How can a small helical binder grip a surface that mixes oily and polar chemistry? This site on the flagellar protein FliJ from Halieaceae sets aromatic and aliphatic side chains among glutamines and charged residues, so a partner must cover the former without stranding the latter away from water. All structures and binding effects here come from computation, not experiment.

Target sequence: MPRDQLEIVQTLAERHEKEAGGRLSTAQANVASAQSQLNQVLDYRVDYYALATGSGNTAIDTNQLQTARHFLSQLDGIIARQQTTLQQSELQLEQFRNAWIEAKRRLTAIRKLRESRALERSKEEEKVIQRLLDDLFNSRNVSAEGQSSVSKVRSVL

Starting binder: SEEEKQLNDFLSNMIEMFKLLIKISGPKELKSFEKSREFFKKLIEETKDEELIKEGEKVVEKFKQ

Predicted complex (target, then binder):
């Protein structure tokens, strides 16, 4: 029985696809984390501004206002850095997504080739078995020609 | 009172914001918040909420490290 010479290639392709999937999953988590951190800083900045300035009732002296403006400026610097981090994470995600797609396409092609070769082997095995059965039937039919019962059994089928 | 609630809301927001900043910032950025940290430290002394005082002091100590 001929060996499937693609079995090793498929095993390596399956491992590569799983490794690419793992890297993709990590990249997705990194984007989610970076997005969450950016959203949190943005939300805290909004709340800080509202609480520090007070809606309508709290007067802030000049020193407190300058301190708040300085802190807000520092937060804006962190927000800009987090925006860059998110953008970099999104670029990495796209790279790993494309690598996973390529690994999956290759694995699918190998699987289809193996399925095609397995079908060809099965059809050839059926031909061999059919020839053996035909030879056996012809041999039994030759033996049974002096006994007309073999012809009768066939007509009953 | 309303004033106590507003102070506690502000302190709570500052605490959570500092926790996030510690997580995402490098040593230089954390040092640049020194004035805001000292302002927050003084403001903690004005609340009566013992849990906020404990959390605030814990966060301020981590901020120095």
């Amino acid at each position: 029985m001929p060996r499937d010479q693609l079995e090793i290639v498929q095993t390596l392709a399956e491992r590569h696809e799983k490794e690419a999937g793992g890297r993709l999953s990590t990249a997705q988590a990194n984007v989610a984390s970076a997005q969450s951190q950016l959203n949190q800083v943005l939300d805290y900045r909004v709340d800080y501004y509202a609480l520090a300035t007070g809606s309508g009732n709290t007067a802030i002296d000049t020193n407190q206002l300058q301190t708040a403006r300085h802190f807000l400026s520092q937060l804006d610097g962190i927000i800009a850095r987090q925006q860059t981090t998110l953008q970099q994470s999104e670029l990495q995600l796209e790279q790993f997504r494309n690598a996973w797609i390529e690994a999956k396409r290759r694995l699918t092609a190998i699987r289809k080739l193996r399925e095609s070769r397995a079908l060809e082997r099965s059809k050839e095995e059926e031909k061999v078995i059919q020839r053996l059965l035909d030879d056996l039937f012809n041999s039994r039919n030759v033996s049974a020609e002096g006994q007309s019962s073999v012809s009768k059994v066939r007509s009953v089928l | 009172s309303e004033e106590e609630k507003q102070l506690n809301d502000f302190l709570s927001n500052m605490i959570e914001m500092f926790k996030l900043l510690i997580k995402i910032s490098g040593p230089k950025e954390l040092k640049s918040f020194e004035k805001s940290r000292e302002f927050f430290k003084k403001l903690i002394e004005e609340t009566k909420d013992e849990e906020l005082i404990k959390e605030g002091e814990k966060v301020v100590e981590k901020f120095k490290q």

Each design mutates the binder and is compared with the best design so far.

What happens with arginine in place of Glu46, a second-helix residue with no steady target contact?

Result: The mutation is predicted to improve binding and is carried forward. Arg46 makes no steady contact either, so the contacts leave the gain unexplained.

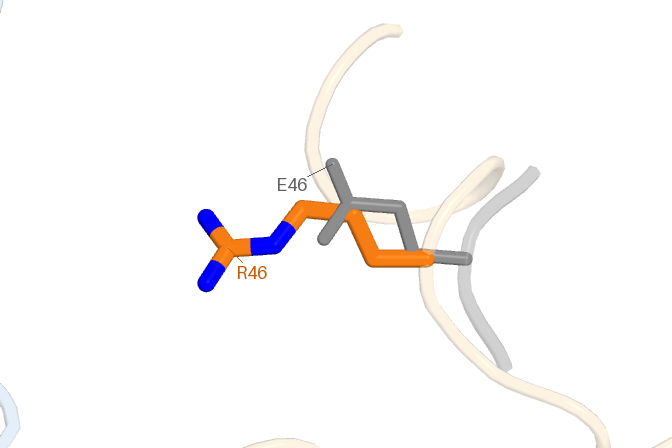
Arginine (orange) in place of Glu46 (gray), with no target residue (blue in close-ups) near enough to draw. Here and below, any dashes link polar atoms that lie close in one sampled model; only those that persist from model to model count as bonds in the text.

What about threonine in place of Gly26, in the binder's loop, where it has no lasting hold on the target?

Result: This is predicted to be neutral and is not kept. Thr26 only grazes the target's Arg81.

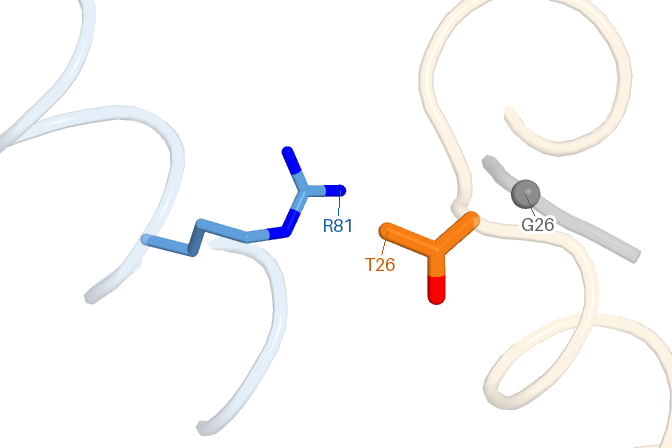
Threonine in place of Gly26, with the target's Arg81.

How does the binder fare with valine in place of first-helix Phe10, which rests on the target's Tyr48 and Leu51?

Result: A predicted loss. Val10 keeps Leu51 but loses Tyr48, suggesting that it is too short to cover this hydrophobic patch.

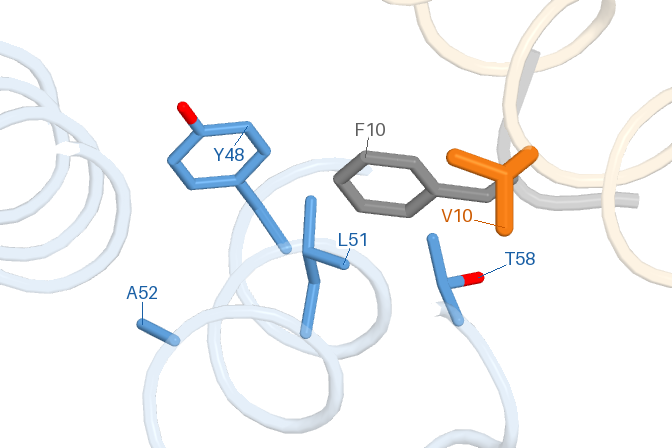
Valine in place of Phe10, with the target's Tyr48, Leu51, Ala52 and Thr58.

What follows from glutamate in place of first-helix Lys23, which just brushes the target's Gln37?

Result: Predicted binding is essentially unchanged, and Lys23 stays. Glu23 is equally peripheral, so charge seems to matter little here.

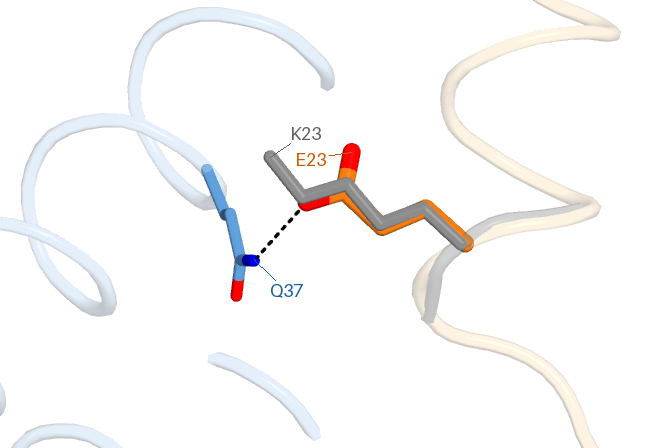
Glutamate in place of Lys23, with the target's Gln37.

Ile24, late in the first helix, touches the target's Gln37 and Gln82 and hydrogen-bonds through its backbone to Arg81. What does phenylalanine in its place do?

Result: It is predicted to impair binding severely. No reliable bound arrangement emerges; perhaps the ring is too bulky for this spot.

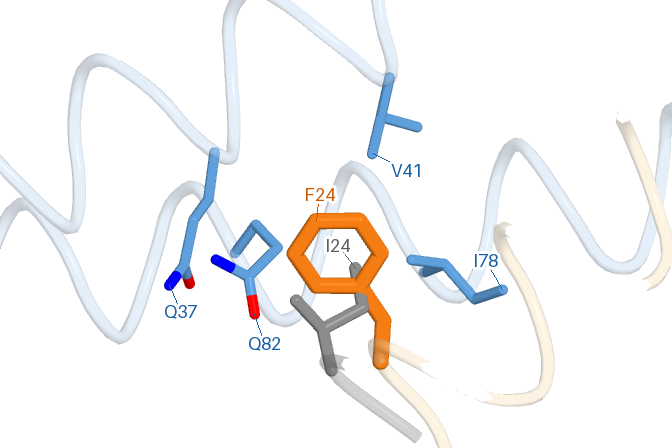
Phenylalanine in place of Ile24, with the target's Gln37, Val41, Ile78 and Gln82.

What comes of combining phenylalanine in place of Leu20, threonine in place of Gly26 and histidine in place of Ser36? First-helix Leu20 lies against the target's Gln37, Gln40, Val41 and Tyr44, Gly26 has no steady partner, and second-helix Ser36 touches the target's Phe71.

Result: The combination is predicted to be beneficial, and all three mutations join Arg46 in the best design so far. Phe20 covers the same residues as leucine, and Thr26 settles against the target's Arg81. His36 hydrogen-bonds to the target's Tyr48 and contacts Thr67 and Phe71. Fuller packing may explain the gain, but no single mutation can be credited.

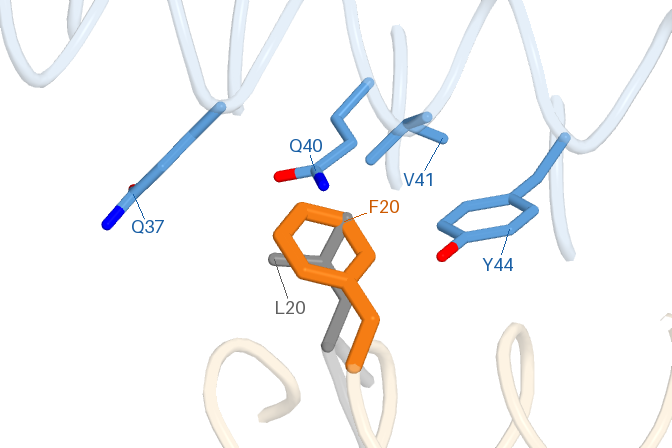
Phenylalanine in place of Leu20, with the target's Gln37, Gln40, Val41 and Tyr44.

What about aspartate in place of His36, which meets the target's Tyr48, Thr67 and Phe71?

Result: The change is predicted to be neutral, so His36 remains. Asp36 still touches Phe71 and hydrogen-bonds to the target's His70 instead, which suggests the bond to Tyr48 is replaceable.

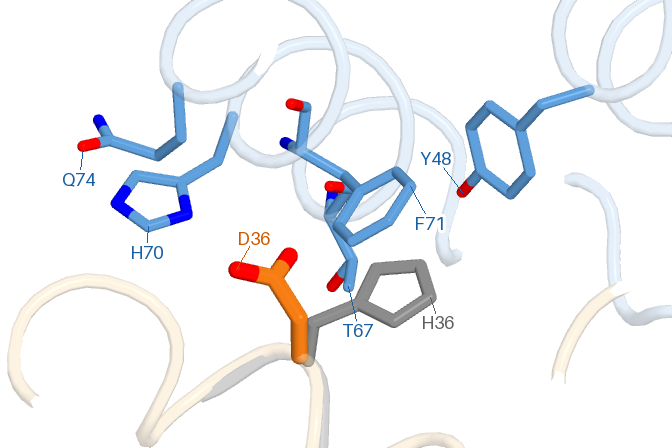
Aspartate in place of His36, with the target's Tyr48, Thr67, His70, Phe71 and Gln74.

Phe20 spans the target's Gln37, Gln40, Val41 and Tyr44. How does glutamine do in its place?

Result: The predicted loss is large. Gln20 hydrogen-bonds to Gln40 and keeps Tyr44 but gives up Gln37 and Val41. A polar bond apparently cannot replace broad nonpolar coverage.

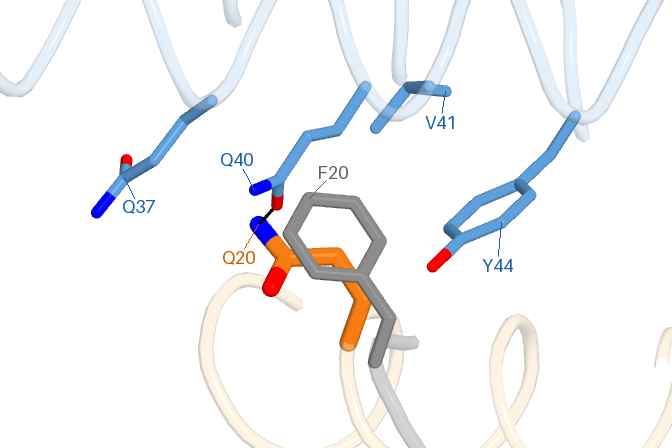
Glutamine in place of Phe20, with the target's Gln37, Gln40, Val41 and Tyr44.

What happens with aspartate in place of Ser25, glutamate in place of Thr26 and tyrosine in place of His36? In the loop, Ser25 skims the target's Ile78 and Arg81, and Thr26 leans on Arg81; His36 meets the target's Tyr48, Thr67 and Phe71.

Result: Together they are predicted to be strongly deleterious. Neither new acid holds a steady contact, and the binder's Ile24 loses its bond to Arg81. Tyr36 leaves Tyr48 and adds the target's His70 and Gln74. A disturbed loop is a plausible cause, though the mutations cannot be judged separately.

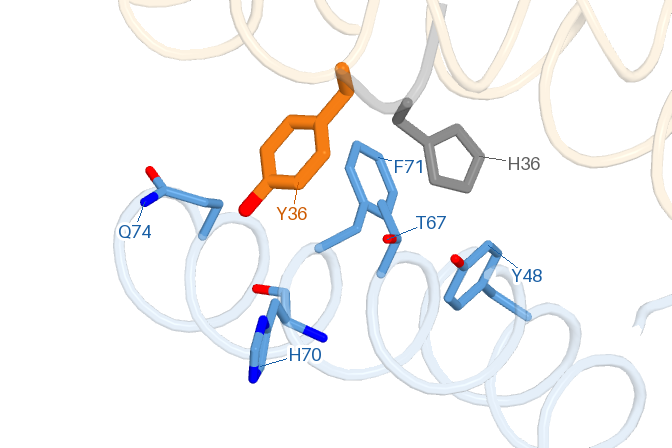
Tyrosine in place of His36, with the target's Tyr48, Thr67, His70, Phe71 and Gln74.

Second-helix Glu29 lies against the target's Ile78 and forms a salt bridge with Arg81. What does tryptophan in its place do?

Result: A large predicted loss, with no dependable model of the complex. Tryptophan cannot form the salt bridge, and its bulk may also crowd the site.

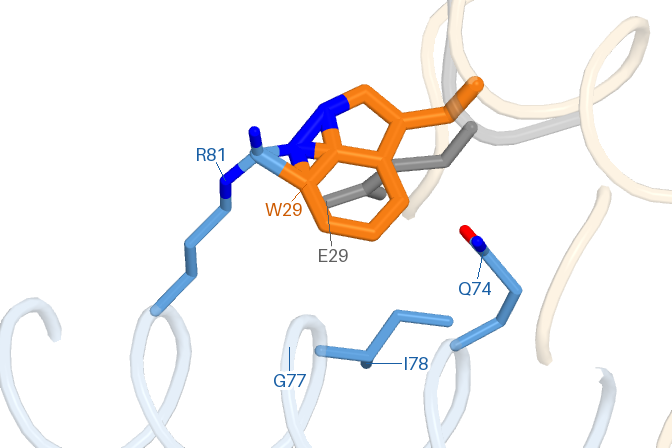
Tryptophan in place of Glu29, with the target's Gln74, Gly77, Ile78 and Arg81.

And aspartate in place of Glu29, beside the same Ile78 and Arg81 of the target?

Result: This is predicted to impair binding. The salt bridge survives, but the Ile78 contact goes, and the binder's Ile24 and Thr26 let go of Arg81. Glutamate's extra carbon thus appears to matter, beyond its charge.

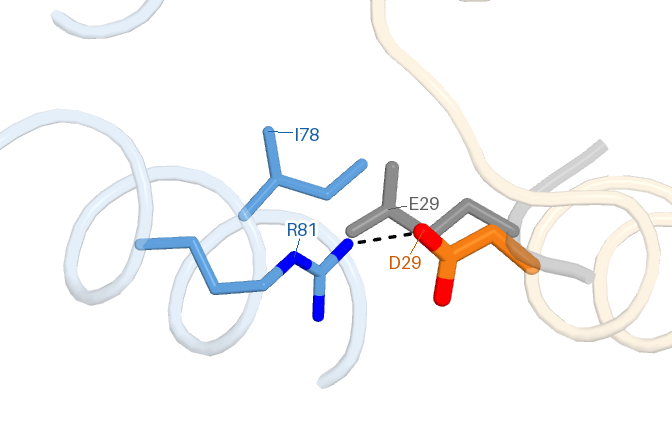
Aspartate in place of Glu29, with the target's Ile78 and Arg81.

What follows from alanine in place of first-helix Met17, which sits among the target's Tyr44, Tyr48 and Phe71?

Result: Predicted binding falls sharply. Ala17 reaches only Tyr44, probably leaving a gap among the aromatic rings.

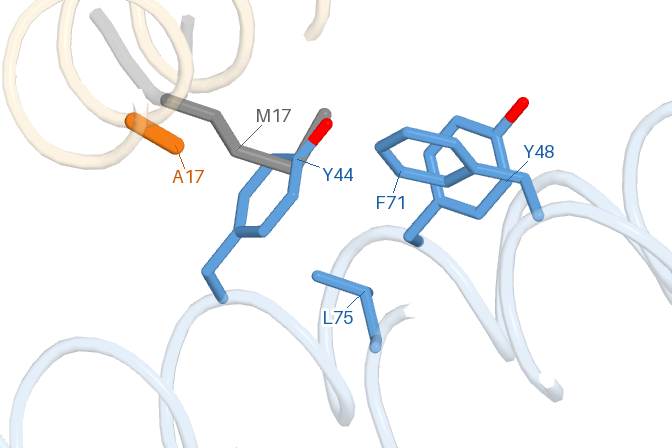
Alanine in place of Met17, with the target's Tyr44, Tyr48, Phe71 and Leu75.

What about tryptophan in place of second-helix Phe33, which contacts the target's Phe71, Gln74 and Ile78?

Result: The mutation is predicted to be deleterious. Trp33 keeps the same partners, so the cause is unclear. The binder's Ile24 shifts from the target's Gln37 to Gln82, hinting that the larger ring nudges the fit.

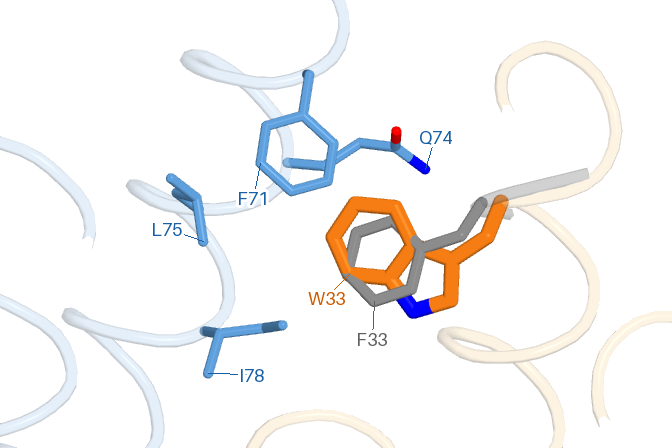
Tryptophan in place of Phe33, with the target's Phe71, Gln74, Leu75 and Ile78.

How does threonine fare in place of Phe20, over the target's Gln37, Gln40, Val41 and Tyr44?

Result: It brings a predicted loss. Thr20 hydrogen-bonds to Gln40 and touches Val41 but misses Gln37 and Tyr44. Like glutamine, it seems to leave too much of the patch uncovered.

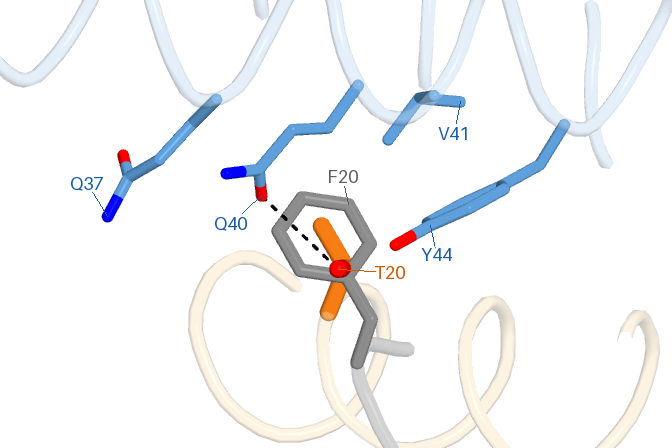
Threonine in place of Phe20, with the target's Gln37, Gln40, Val41 and Tyr44.

What happens with phenylalanine in place of Met17, amid the target's Tyr44, Tyr48 and Phe71?

Result: This is predicted to impair binding greatly. Phe17 keeps those partners and adds the target's Leu75, which the binder's Leu21 loses. Taken with alanine, this suggests the space needs filling but suits a flexible chain better than a rigid ring.

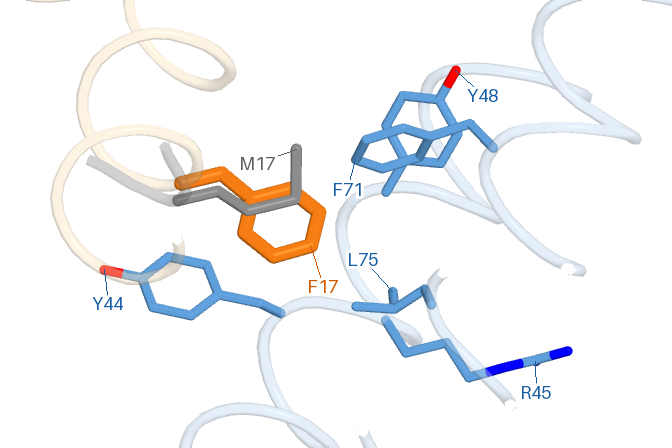
Phenylalanine in place of Met17, with the target's Tyr44, Arg45, Tyr48, Phe71 and Leu75.

First-helix Glu16 rests on the target's Tyr44. What does methionine in its place do?

Result: It is predicted to be neutral, and Glu16 stays. Met16 makes the same contact, which evidently does not depend on charge.

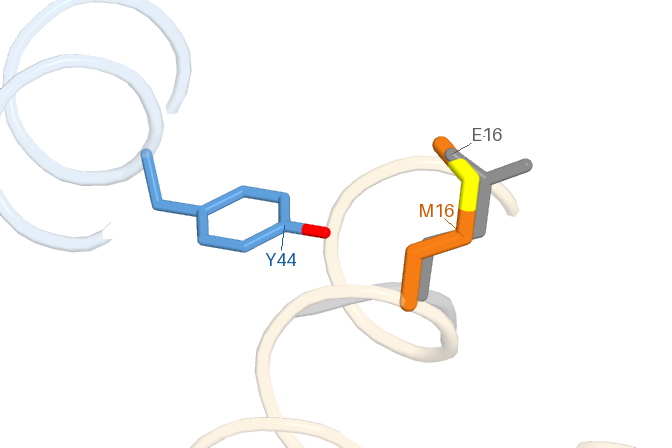
Methionine in place of Glu16, with the target's Tyr44.

What about leucine in place of first-helix Asn13, which touches the target's Leu51?

Result: A predicted gain, and the mutation is kept. Leu13 retains Leu51 and adds the target's Tyr44, Asp47 and Tyr48. A nonpolar side chain probably suits these rings better than an amide does, extending the hydrophobic strip between the binder's Phe10 and Met17.

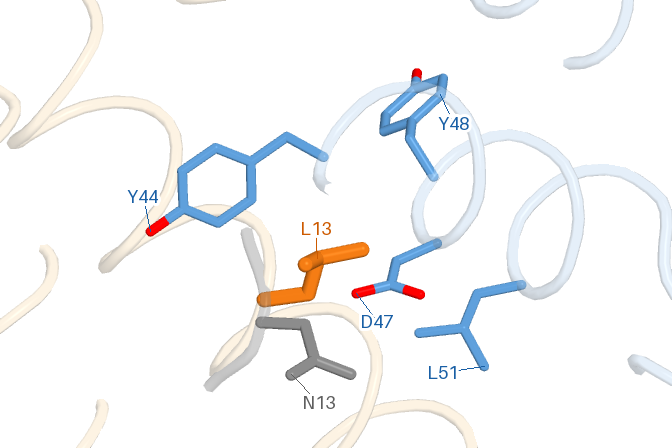
Leucine in place of Asn13, with the target's Tyr44, Asp47, Tyr48 and Leu51.

This last design is the best overall, carrying Leu13, Phe20, Thr26, His36 and Arg46. It is predicted to bind far better than the start, with a confidently modelled interface.

Final binder: SEEEKQLNDFLSLMIEMFKFLIKISTPKELKSFEKHREFFKKLIERTKDEELIKEGEKVVEKFKQ

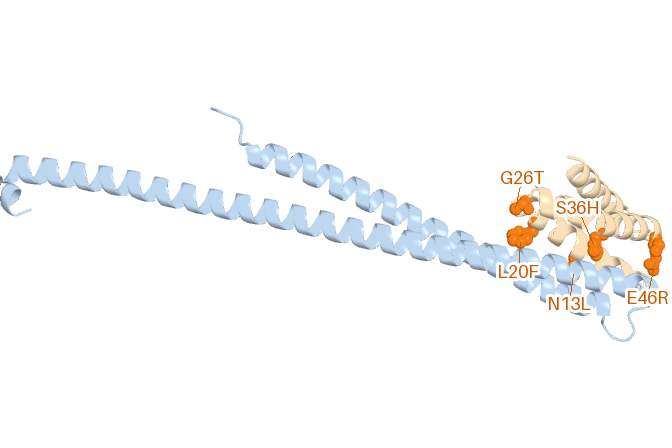
The final complex, with the target pale blue, the binder pale orange and the mutated side chains as orange spheres.

What, then, does this target want from a binder? The predictions favor a nonpolar stripe along the binder's first helix: a large ring at position 10 and leucine at 13 over the target's Tyr48 and Leu51, flexible methionine at 17 among its aromatics, and a broad hydrophobic residue at 20 over Val41 and Tyr44. They also favor isoleucine at binder position 24, phenylalanine at 33 against the target's Phe71, and glutamate at 29 to reach both Ile78 and Arg81.

Binder positions 16, 23 and 36 tolerate some variation, and arginine is preferred to glutamate at 46 for unclear reasons. The predictions argue against shrinking 10, 17 or 29, making 20 polar, or putting bulkier rings at 17, 24, 29 or 33.